The target is a CHC2 zinc finger domain-containing protein from Lachnospiraceae, possibly a single domain of it. Its site combines strand residues with neighbouring loops, and the binder is a nanobody of 118 residues. All structures and outcomes here are computed predictions, and none has been confirmed by experiment.

Target sequence: MSIFAKVKERVTAIDAFRYYGIAVNNKGMCCCPFHNDKHPSMKVDNRYHCFACGADGDVIDFVSNYFGLSIIDSVKKLNEDFFLGIEFGYDNGKTYR

Starting nanobody: QVQLVETGGGLVQPGGSLKLSCAASGSISSLDFLGWYRQAPGKQRELVATMASDGTTNSEDSVKGRFTISRDNAKNTVYLQMNSLKPEDTAVYYCNAVSVGYDLYEYWGQGTQVTVSS

Structure prediction before any mutation:
Amino acid sequence: MSIFAKVKERVTAIDAFRYYGIAVNNKGMCCCPFHNDKHPSMKVDNRYHCFACGADGDVIDFVSNYFGLSIIDSVKKLNEDFFLGIEFGYDNGKTYR
Amino acid sequence: QVQLVETGGGLVQPGGSLKLSCAASGSISSLDFLGWYRQAPGKQRELVATMASDGTTNSEDSVKGRFTISRDNAKNTVYLQMNSLKPEDTAVYYCNAVSVGYDLYEYWGQGTQVTVSS
């Protein structure tokens, strides 16, 4: 199982939104963090989708876009912040996906 | 409950135009978001264009300047005008509507095929 699959198995988009301080209401909606949103326009569960601007992704995409991080650095951040205990493998200096 | 039915798909040559229609079984004037999405074989469904209740529109970058979403509230119909069509626009196009009242409701049509080929 890839390190990306291990993270997505353990942390949903809604888990990360709430952890990083984005209020998600009881309908699974939030104000979109990726455009100037005054009303809840983003649906969040295991993924997110904004009905106004089209921002869409999984939990790794969220961290990448929200914090301006590479995909691998987003996985490292989730691993650290959620105490997942995932070990990263190297093979000839390559990072596995 | 709202039912959505798309029409207007078909085969068109590159550079051509099509206008898609989405007929709704109920009033669209009270819906919070209206939209068009597309899905090519082997790809994820992607947003094409959306319209919020205040009339604000948004389009995916690859279709900006070529595709226009509009609506006719009297006819309960949403449109997608597609100009300067390219082979990469080939997909099934879906109409979408969203209501955020006491509960979240998402309505989807069954899709209409658009094929852009010489």
């Amino acid at each position: 199982m890839s390190i990306f699959a291990k993270v997505k198995e353990r942390v949903t988009a809604i888990d990360a939104f709430r952890y990083y301080g984005i209020a998600v209401n009881n309908k699974g909606m939030c104000c979109c963090p990726f455009h100037n949103d005054k009303h809840p326009s983003m649906k969040v569960d295991n993924r997110y989708h904004c009905f106004a601007c089209g921002a869409d992704g999984d939990v790794i995409d969220f961290v990448s876009n929200y914090f301006g991080l590479s995909i691998i650095d987003s996985v490292k951040k989730l691993n650290e912040d959620f105490f997942l205990g995932i070990e990263f493998g190297y093979d000839n200096g390559k990072t596995y996906r | 409950q709202v039912q959505l039915v798309e029409t207007g798909g078909g085969l068109v040559q590159p550079g051509g135009s099509l206008k898609l229609s989405c007929a709704a079984s109920g009033s669209i004037s009270s819906l919070d978001f209206l939209g068009w999405y597309r899905q090519a074989p082997g790809k994820q469904r992607e947003l094409v264009a959306t319209m919020a209740s205040d009339g604000t529109t948004n389009s995916e970058d690859s279709v900006k300047g070529r595709f226009t979403i509009s609506r006719d509230n009297a006819k309960n119909t949403v449109y997608l005008q597609m100009n300067s069509l390219k082979p990469e626009d080939t997909a099934v196009y879906y109409c979408n509507a969203v209501s955020v009242g006491y509960d979240l409701y998402e309505y989807w049509g069954q899709g209409t095929q658009v094929t852009v080929s010489s």

Numbering runs sequentially along each chain and follows no antibody scheme. In the starting design, which is the first running best, binder Phe33 in CDR1 and Val98 and Glu106 in CDR3 gather around target Phe51. CDR3 also reaches target Lys27, Met29 and Lys43, CDR2 hydrogen-bonds to the target backbone, and framework Tyr37 hydrogen-bonds to target His49.

The first mutant swaps binder asparagine 58 to tyrosine and glutamate 106 to aspartate, and set against the running best it is a weaker predicted binder. Beforehand, Asn58 in CDR2 hydrogen-bonds to the backbone of target Cys53, while Glu106 forms a salt bridge with target Lys43 and lies against Phe51. The mutant cannot be placed reliably on the target, so its contacts are unknown, and neither swap can be singled out.

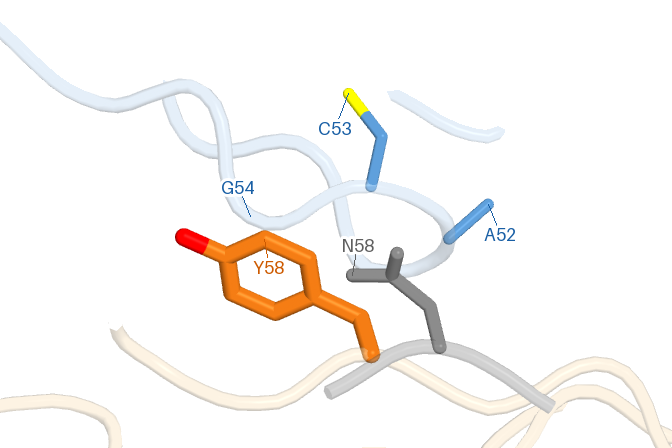
Asparagine 58 to tyrosine near target Ala52, Cys53 and Gly54, with the old side chain gray, the new one orange and target residues blue. These views use one predicted model apiece and draw its polar contacts as dashes; the text follows the consensus of the predictions, so the two can differ.

For aspartate 103 to glutamate together with glutamate 106 to aspartate, predicted binding is lower. Binder Asp103 only grazes target Lys27, so Glu106 has more to lose. Aspartate keeps the charge but holds it closer to the backbone, which may suit the surface of target Lys43 and Phe51 less well. Both mutants so far share this swap, though neither isolates it or yields a dependable structure.

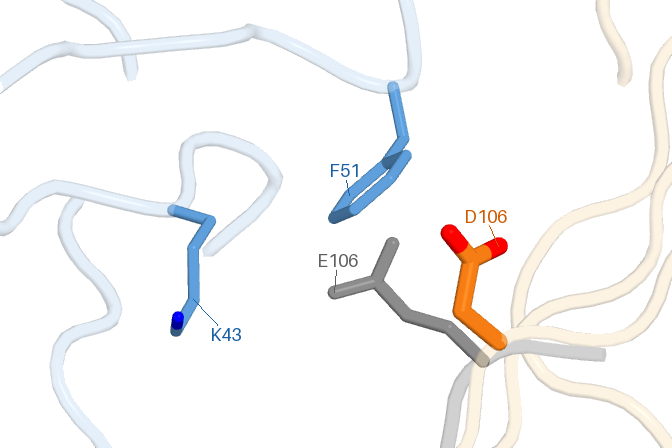
Glutamate 106 to aspartate, with target Lys43 and Phe51.

With phenylalanine 33 to tryptophan and glycine 101 to glutamine, the modelled bond with the target is stronger than in the running best. Trp33 meets the same target residues as Phe33, namely Ser41, Phe51 and Ala52, and Gln101 keeps the backbone hydrogen bond to target Lys27. Elsewhere, binder Thr50 gains a hydrogen bond to the backbone of target Phe51, and the backbone of binder Val100 gains one to Lys27. The larger ring may fill the site better, or glutamine may restrain CDR3 more than glycine does. Both swaps are carried forward.

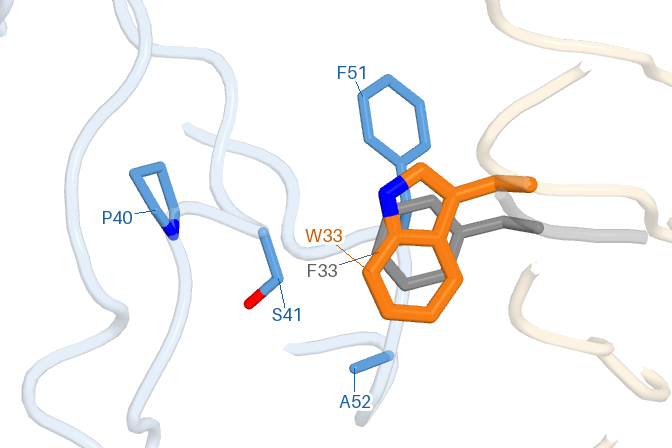
Phenylalanine 33 to tryptophan, with target Pro40, Ser41, Phe51 and Ala52.

The mutant with threonine 50 to arginine and valine 100 to leucine, set against the running best, is a much weaker predicted binder. Thr50 in CDR2 holds the backbone of target Phe51 and touches Ala52, while Val100 rests on target Met29. A long, charged arginine probably cannot reproduce threonine's close fit, but the new arrangement is uncertain and leucine may also contribute.

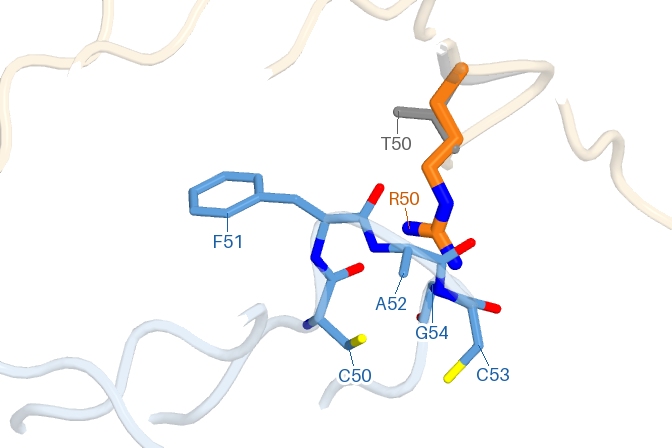
Threonine 50 to arginine, laid onto the earlier design's pose, with target Cys50 through Gly54.

For valine 98 to glutamate, computed binding is far lower. Binder Val98 makes a nonpolar contact with target Phe51, and no reliable complex emerges with glutamate. The likely cost is burying a negative charge against an aromatic ring, which cannot replace the water that the carboxylate loses.

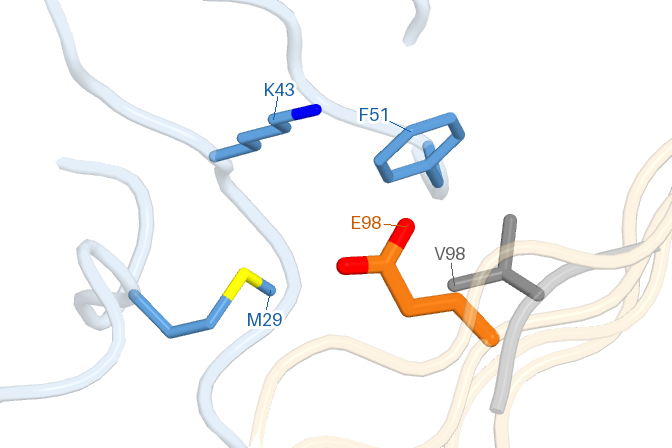
Valine 98 to glutamate, with target Met29, Lys43 and Phe51.

With tryptophan 33 to isoleucine and valine 100 to isoleucine, the predicted bond is much weaker than in the running best. The swaps remove the broad ring lying against target Ser41, Phe51 and Ala52 and enlarge the side chain on target Met29. Both positions stay hydrophobic, which suggests that shape matters, although the mutant's own contacts are unresolved.

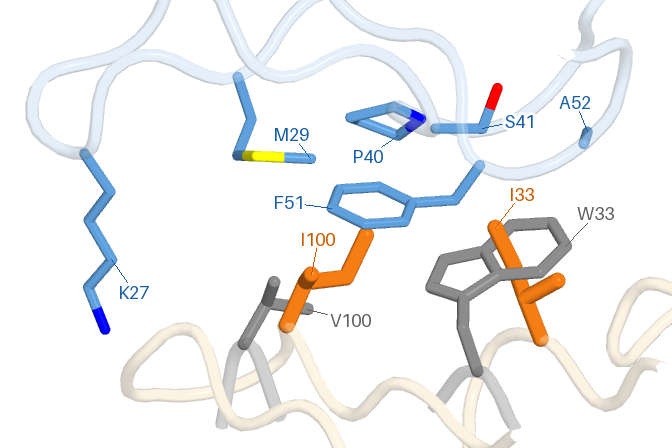
Tryptophan 33 and valine 100 each to isoleucine, with target Lys27, Met29, Ser41, Phe51 and Ala52.

The mutant with valine 100 to isoleucine alone is a much weaker predicted binder than the running best. Val100 leans on target Met29 while its backbone hydrogen-bonds to target Lys27. Isoleucine adds just one carbon, yet the nanobody no longer settles in a trustworthy position. The space may be tight, but the contacts do not explain so large a loss.

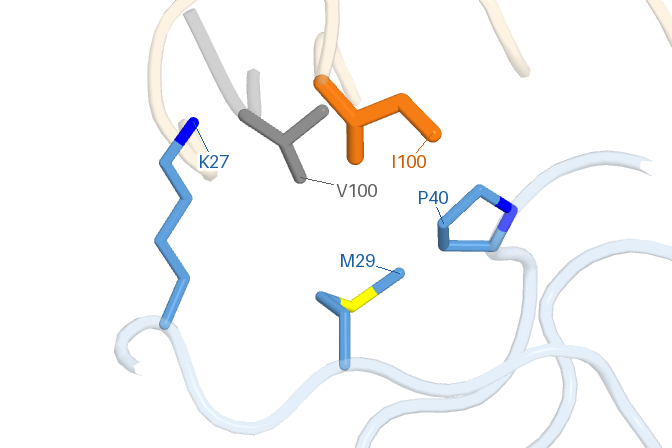
Valine 100 to isoleucine, with target Lys27, Met29 and Pro40.

For asparagine 58 to serine with leucine 104 to methionine, modelled binding is far lower. In the running best, Asn58 hydrogen-bonds to the backbone of target Ala52, and Leu104 in CDR3 lies across target Met29 and Lys43. Serine may be too short for that bond, and flexible methionine may fit less firmly than leucine. No dependable structure is available to test either idea.

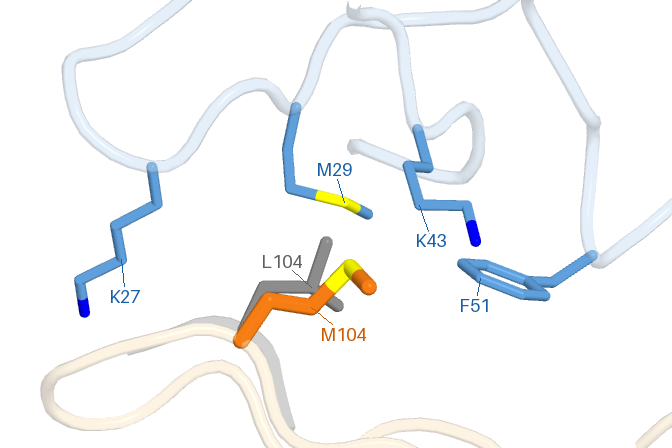
Leucine 104 to methionine, with target Lys27, Met29, Lys43 and Phe51.

With tryptophan 33 to valine, the bond with the target is expected to be much weaker than in the running best. Valine's placement is uncertain, but so small a side chain is unlikely to span target Ser41, Phe51 and Ala52 as tryptophan does. Hydrophobic character alone appears insufficient here.

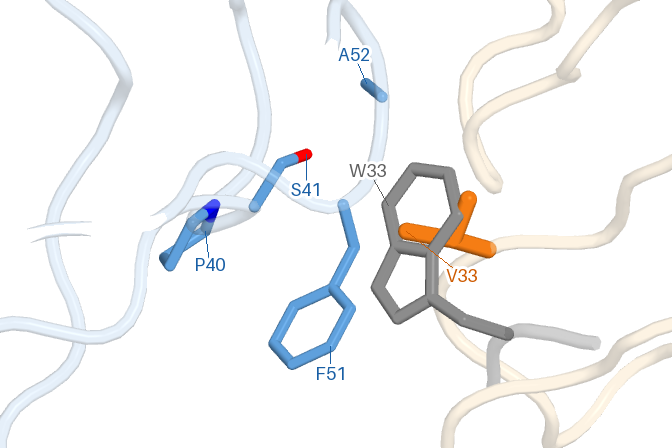
Tryptophan 33 to valine, with target Pro40, Ser41, Phe51 and Ala52.

The tryptophan 33 to tyrosine mutant, set against the running best, is a much weaker predicted binder. It keeps an aromatic ring to offer target Ser41, Phe51 and Ala52, yet finds no well-defined position. The site may prefer tryptophan's wider surface, or it may accommodate the tyrosine hydroxyl poorly.

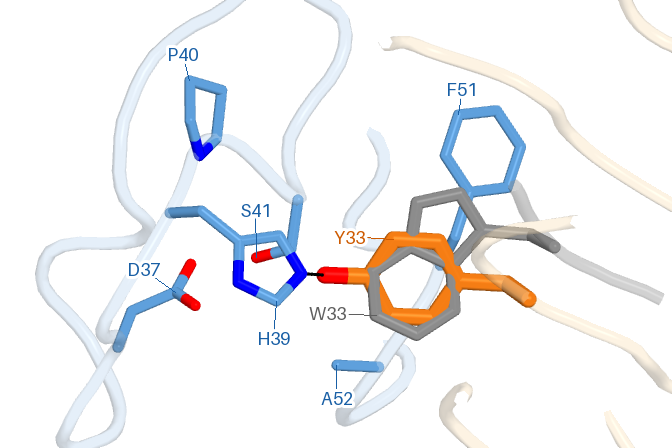
Tryptophan 33 to tyrosine, with target Asp37, His39, Pro40, Ser41, Phe51 and Ala52.

For asparagine 58 to tyrosine with leucine 104 to phenylalanine, predicted binding is far higher. Tyr58 rests against target Ala52 in place of the hydrogen bond to its backbone. Phe104 keeps the contacts with target Met29 and Lys43 and extends to Phe51, which binder Leu47 now also touches. Binder Trp33 loses Ala52, and binder Glu106 parts from Lys43, salt bridge included.

Fuller enclosure of target Phe51 plausibly outweighs these losses, although neither swap is isolated. Tyr58 also appears in the weaker first mutant, so its value may depend on the surrounding residues, or its partner swap may decide each result. Both swaps are carried forward.

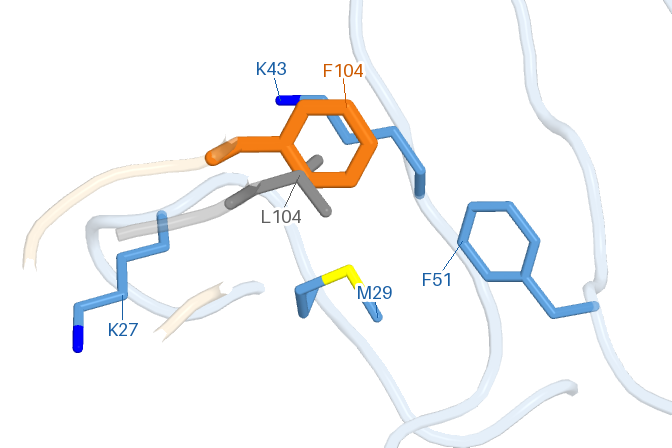
Leucine 104 to phenylalanine, with target Lys27, Met29, Lys43 and Phe51.

With aspartate 54 to serine and glutamate 106 to tyrosine, the computed bond is much weaker than in the running best. By this stage, Asp54 in CDR2 hydrogen-bonds to target His39, and Glu106 only skims target Phe51. Serine may lose the histidine, or tyrosine may crowd the residues around Phe51. The mutant's geometry is too uncertain to decide.

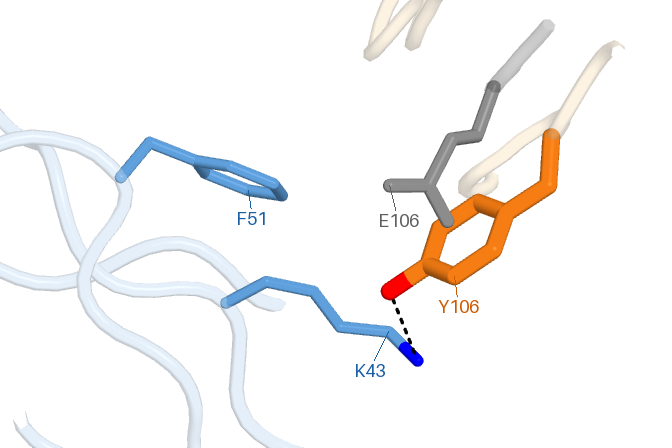
Glutamate 106 to tyrosine, with target Lys43 and Phe51.

The mutant with tryptophan 33 to glutamate and aspartate 54 to asparagine is a much weaker predicted binder than the running best. It puts a charge where a ring meets target Ser41 and Phe51, and neutralizes the partner of target His39. No reliable complex results. The earlier single swaps at position 33 suggest that losing tryptophan could suffice, leaving the effect of Asn54 unknown.

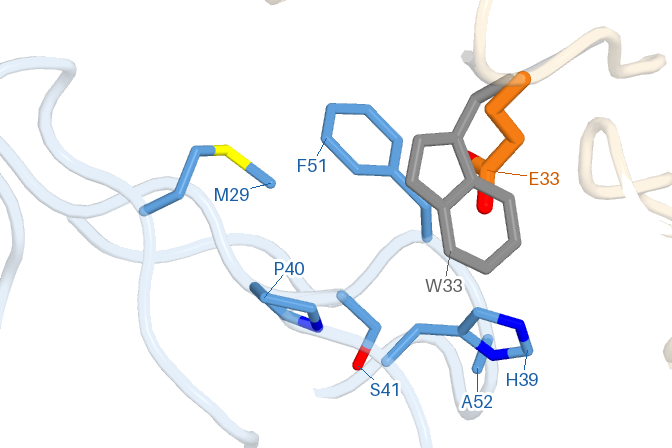
Tryptophan 33 to glutamate, laid onto the earlier design's pose, with target His39, Pro40, Ser41 and Phe51.

For threonine 50 to tyrosine with aspartate 103 to glutamate, modelled binding is far lower. Thr50 both touches target Phe51 and hydrogen-bonds to its backbone, whereas Asp103 remains at the fringe near target Lys27. Tyrosine, like arginine before it, may be too bulky for position 50. However, the new contacts are undetermined, and Glu103 also occurs in an earlier unfavorable pair.

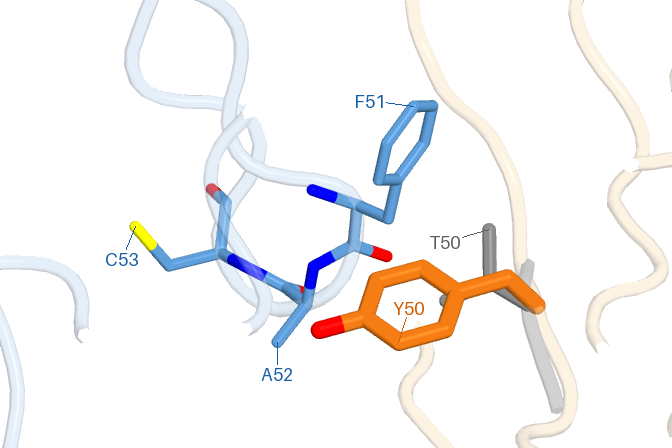
Threonine 50 to tyrosine, laid onto the earlier design's pose, with target Phe51, Ala52 and Cys53.

With threonine 56 to leucine and tyrosine 58 to serine, the predicted bond is much weaker than in the running best. Thr56 in CDR2 lightly brushes target His39, and Tyr58 covers target Ala52. The mutant has no clear placement, but serine presumably gives up that cover. Both mutants containing Ser58 fare badly, each with another swap that could share the blame.

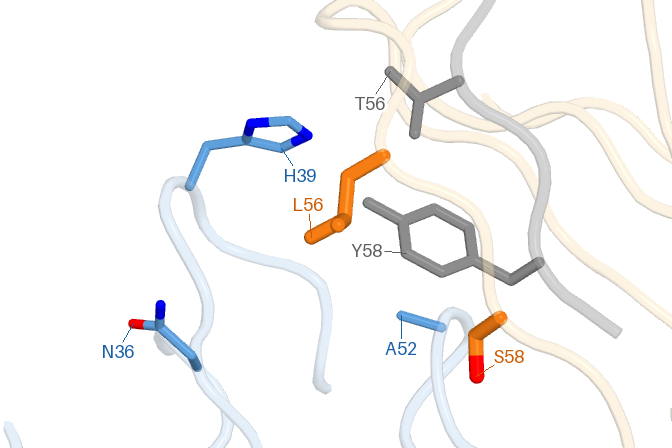
Tyrosine 58 to serine and threonine 56 to leucine, with target Asn36, His39 and Ala52.

The asparagine 96 to methionine mutant, set against the running best, is a stronger predicted binder. Asn96 in CDR3 scarcely reaches target Phe51, whereas Met96 lies against it. A longer, nonpolar side chain probably suits the ring better than a polar amide does. Elsewhere, binder Trp33 gains contact with target His39, and binder Tyr58 now touches and hydrogen-bonds to target Asp37. The swap is kept.

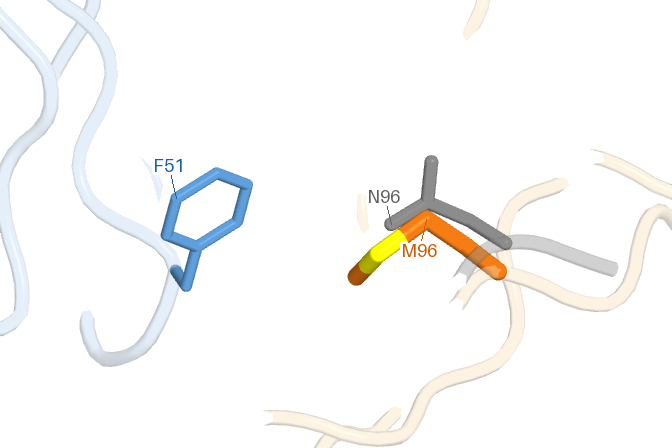
Asparagine 96 to methionine, with target Phe51.

The best design overall carries Trp33, Tyr58, Met96, Gln101 and Phe104. It is predicted to bind far more strongly than the start, and its interface is modelled with confidence.

Final nanobody: QVQLVETGGGLVQPGGSLKLSCAASGSISSLDWLGWYRQAPGKQRELVATMASDGTTYSEDSVKGRFTISRDNAKNTVYLQMNSLKPEDTAVYYCMAVSVQYDFYEYWGQGTQVTVSS

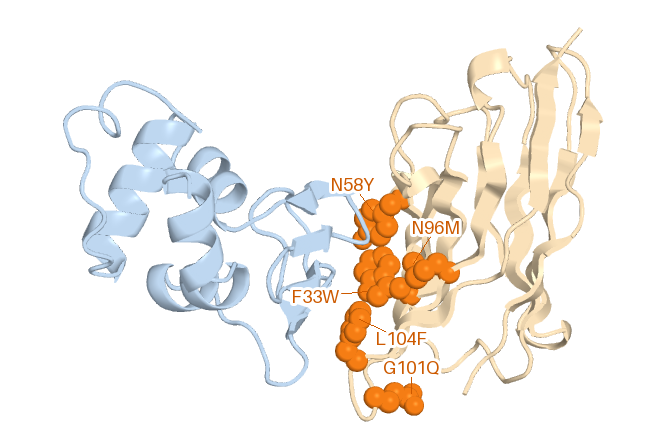
The whole final complex, with the target pale blue, the binder pale orange and the side chains that differ from the start as orange spheres.

The predictions favor a binder that surrounds target Phe51 with closely fitted, largely nonpolar side chains: tryptophan at 33, leucine at 47, methionine at 96, valine at 98 and phenylalanine at 104. Compact Thr50 adds a hydrogen bond to that residue's backbone. On one flank, binder Val100 and Phe104 cover target Met29 while the CDR3 backbone holds target Lys27. Around the rest of the site, the favored design offers polar partners, with Tyr37 for target His49, Asp54 for target His39, and Tyr58 for target Asp37 and His39.

The predictions argue most directly against valine or tyrosine at binder position 33, glutamate at 98, and even the small enlargement to isoleucine at 100. Bulky residues at 50, serine at 58 and replacements at 54 or 106 also look unfavorable, on the weaker evidence of paired swaps. The salt bridge to target Lys43 appears dispensable once the nonpolar cover of Phe51 improves.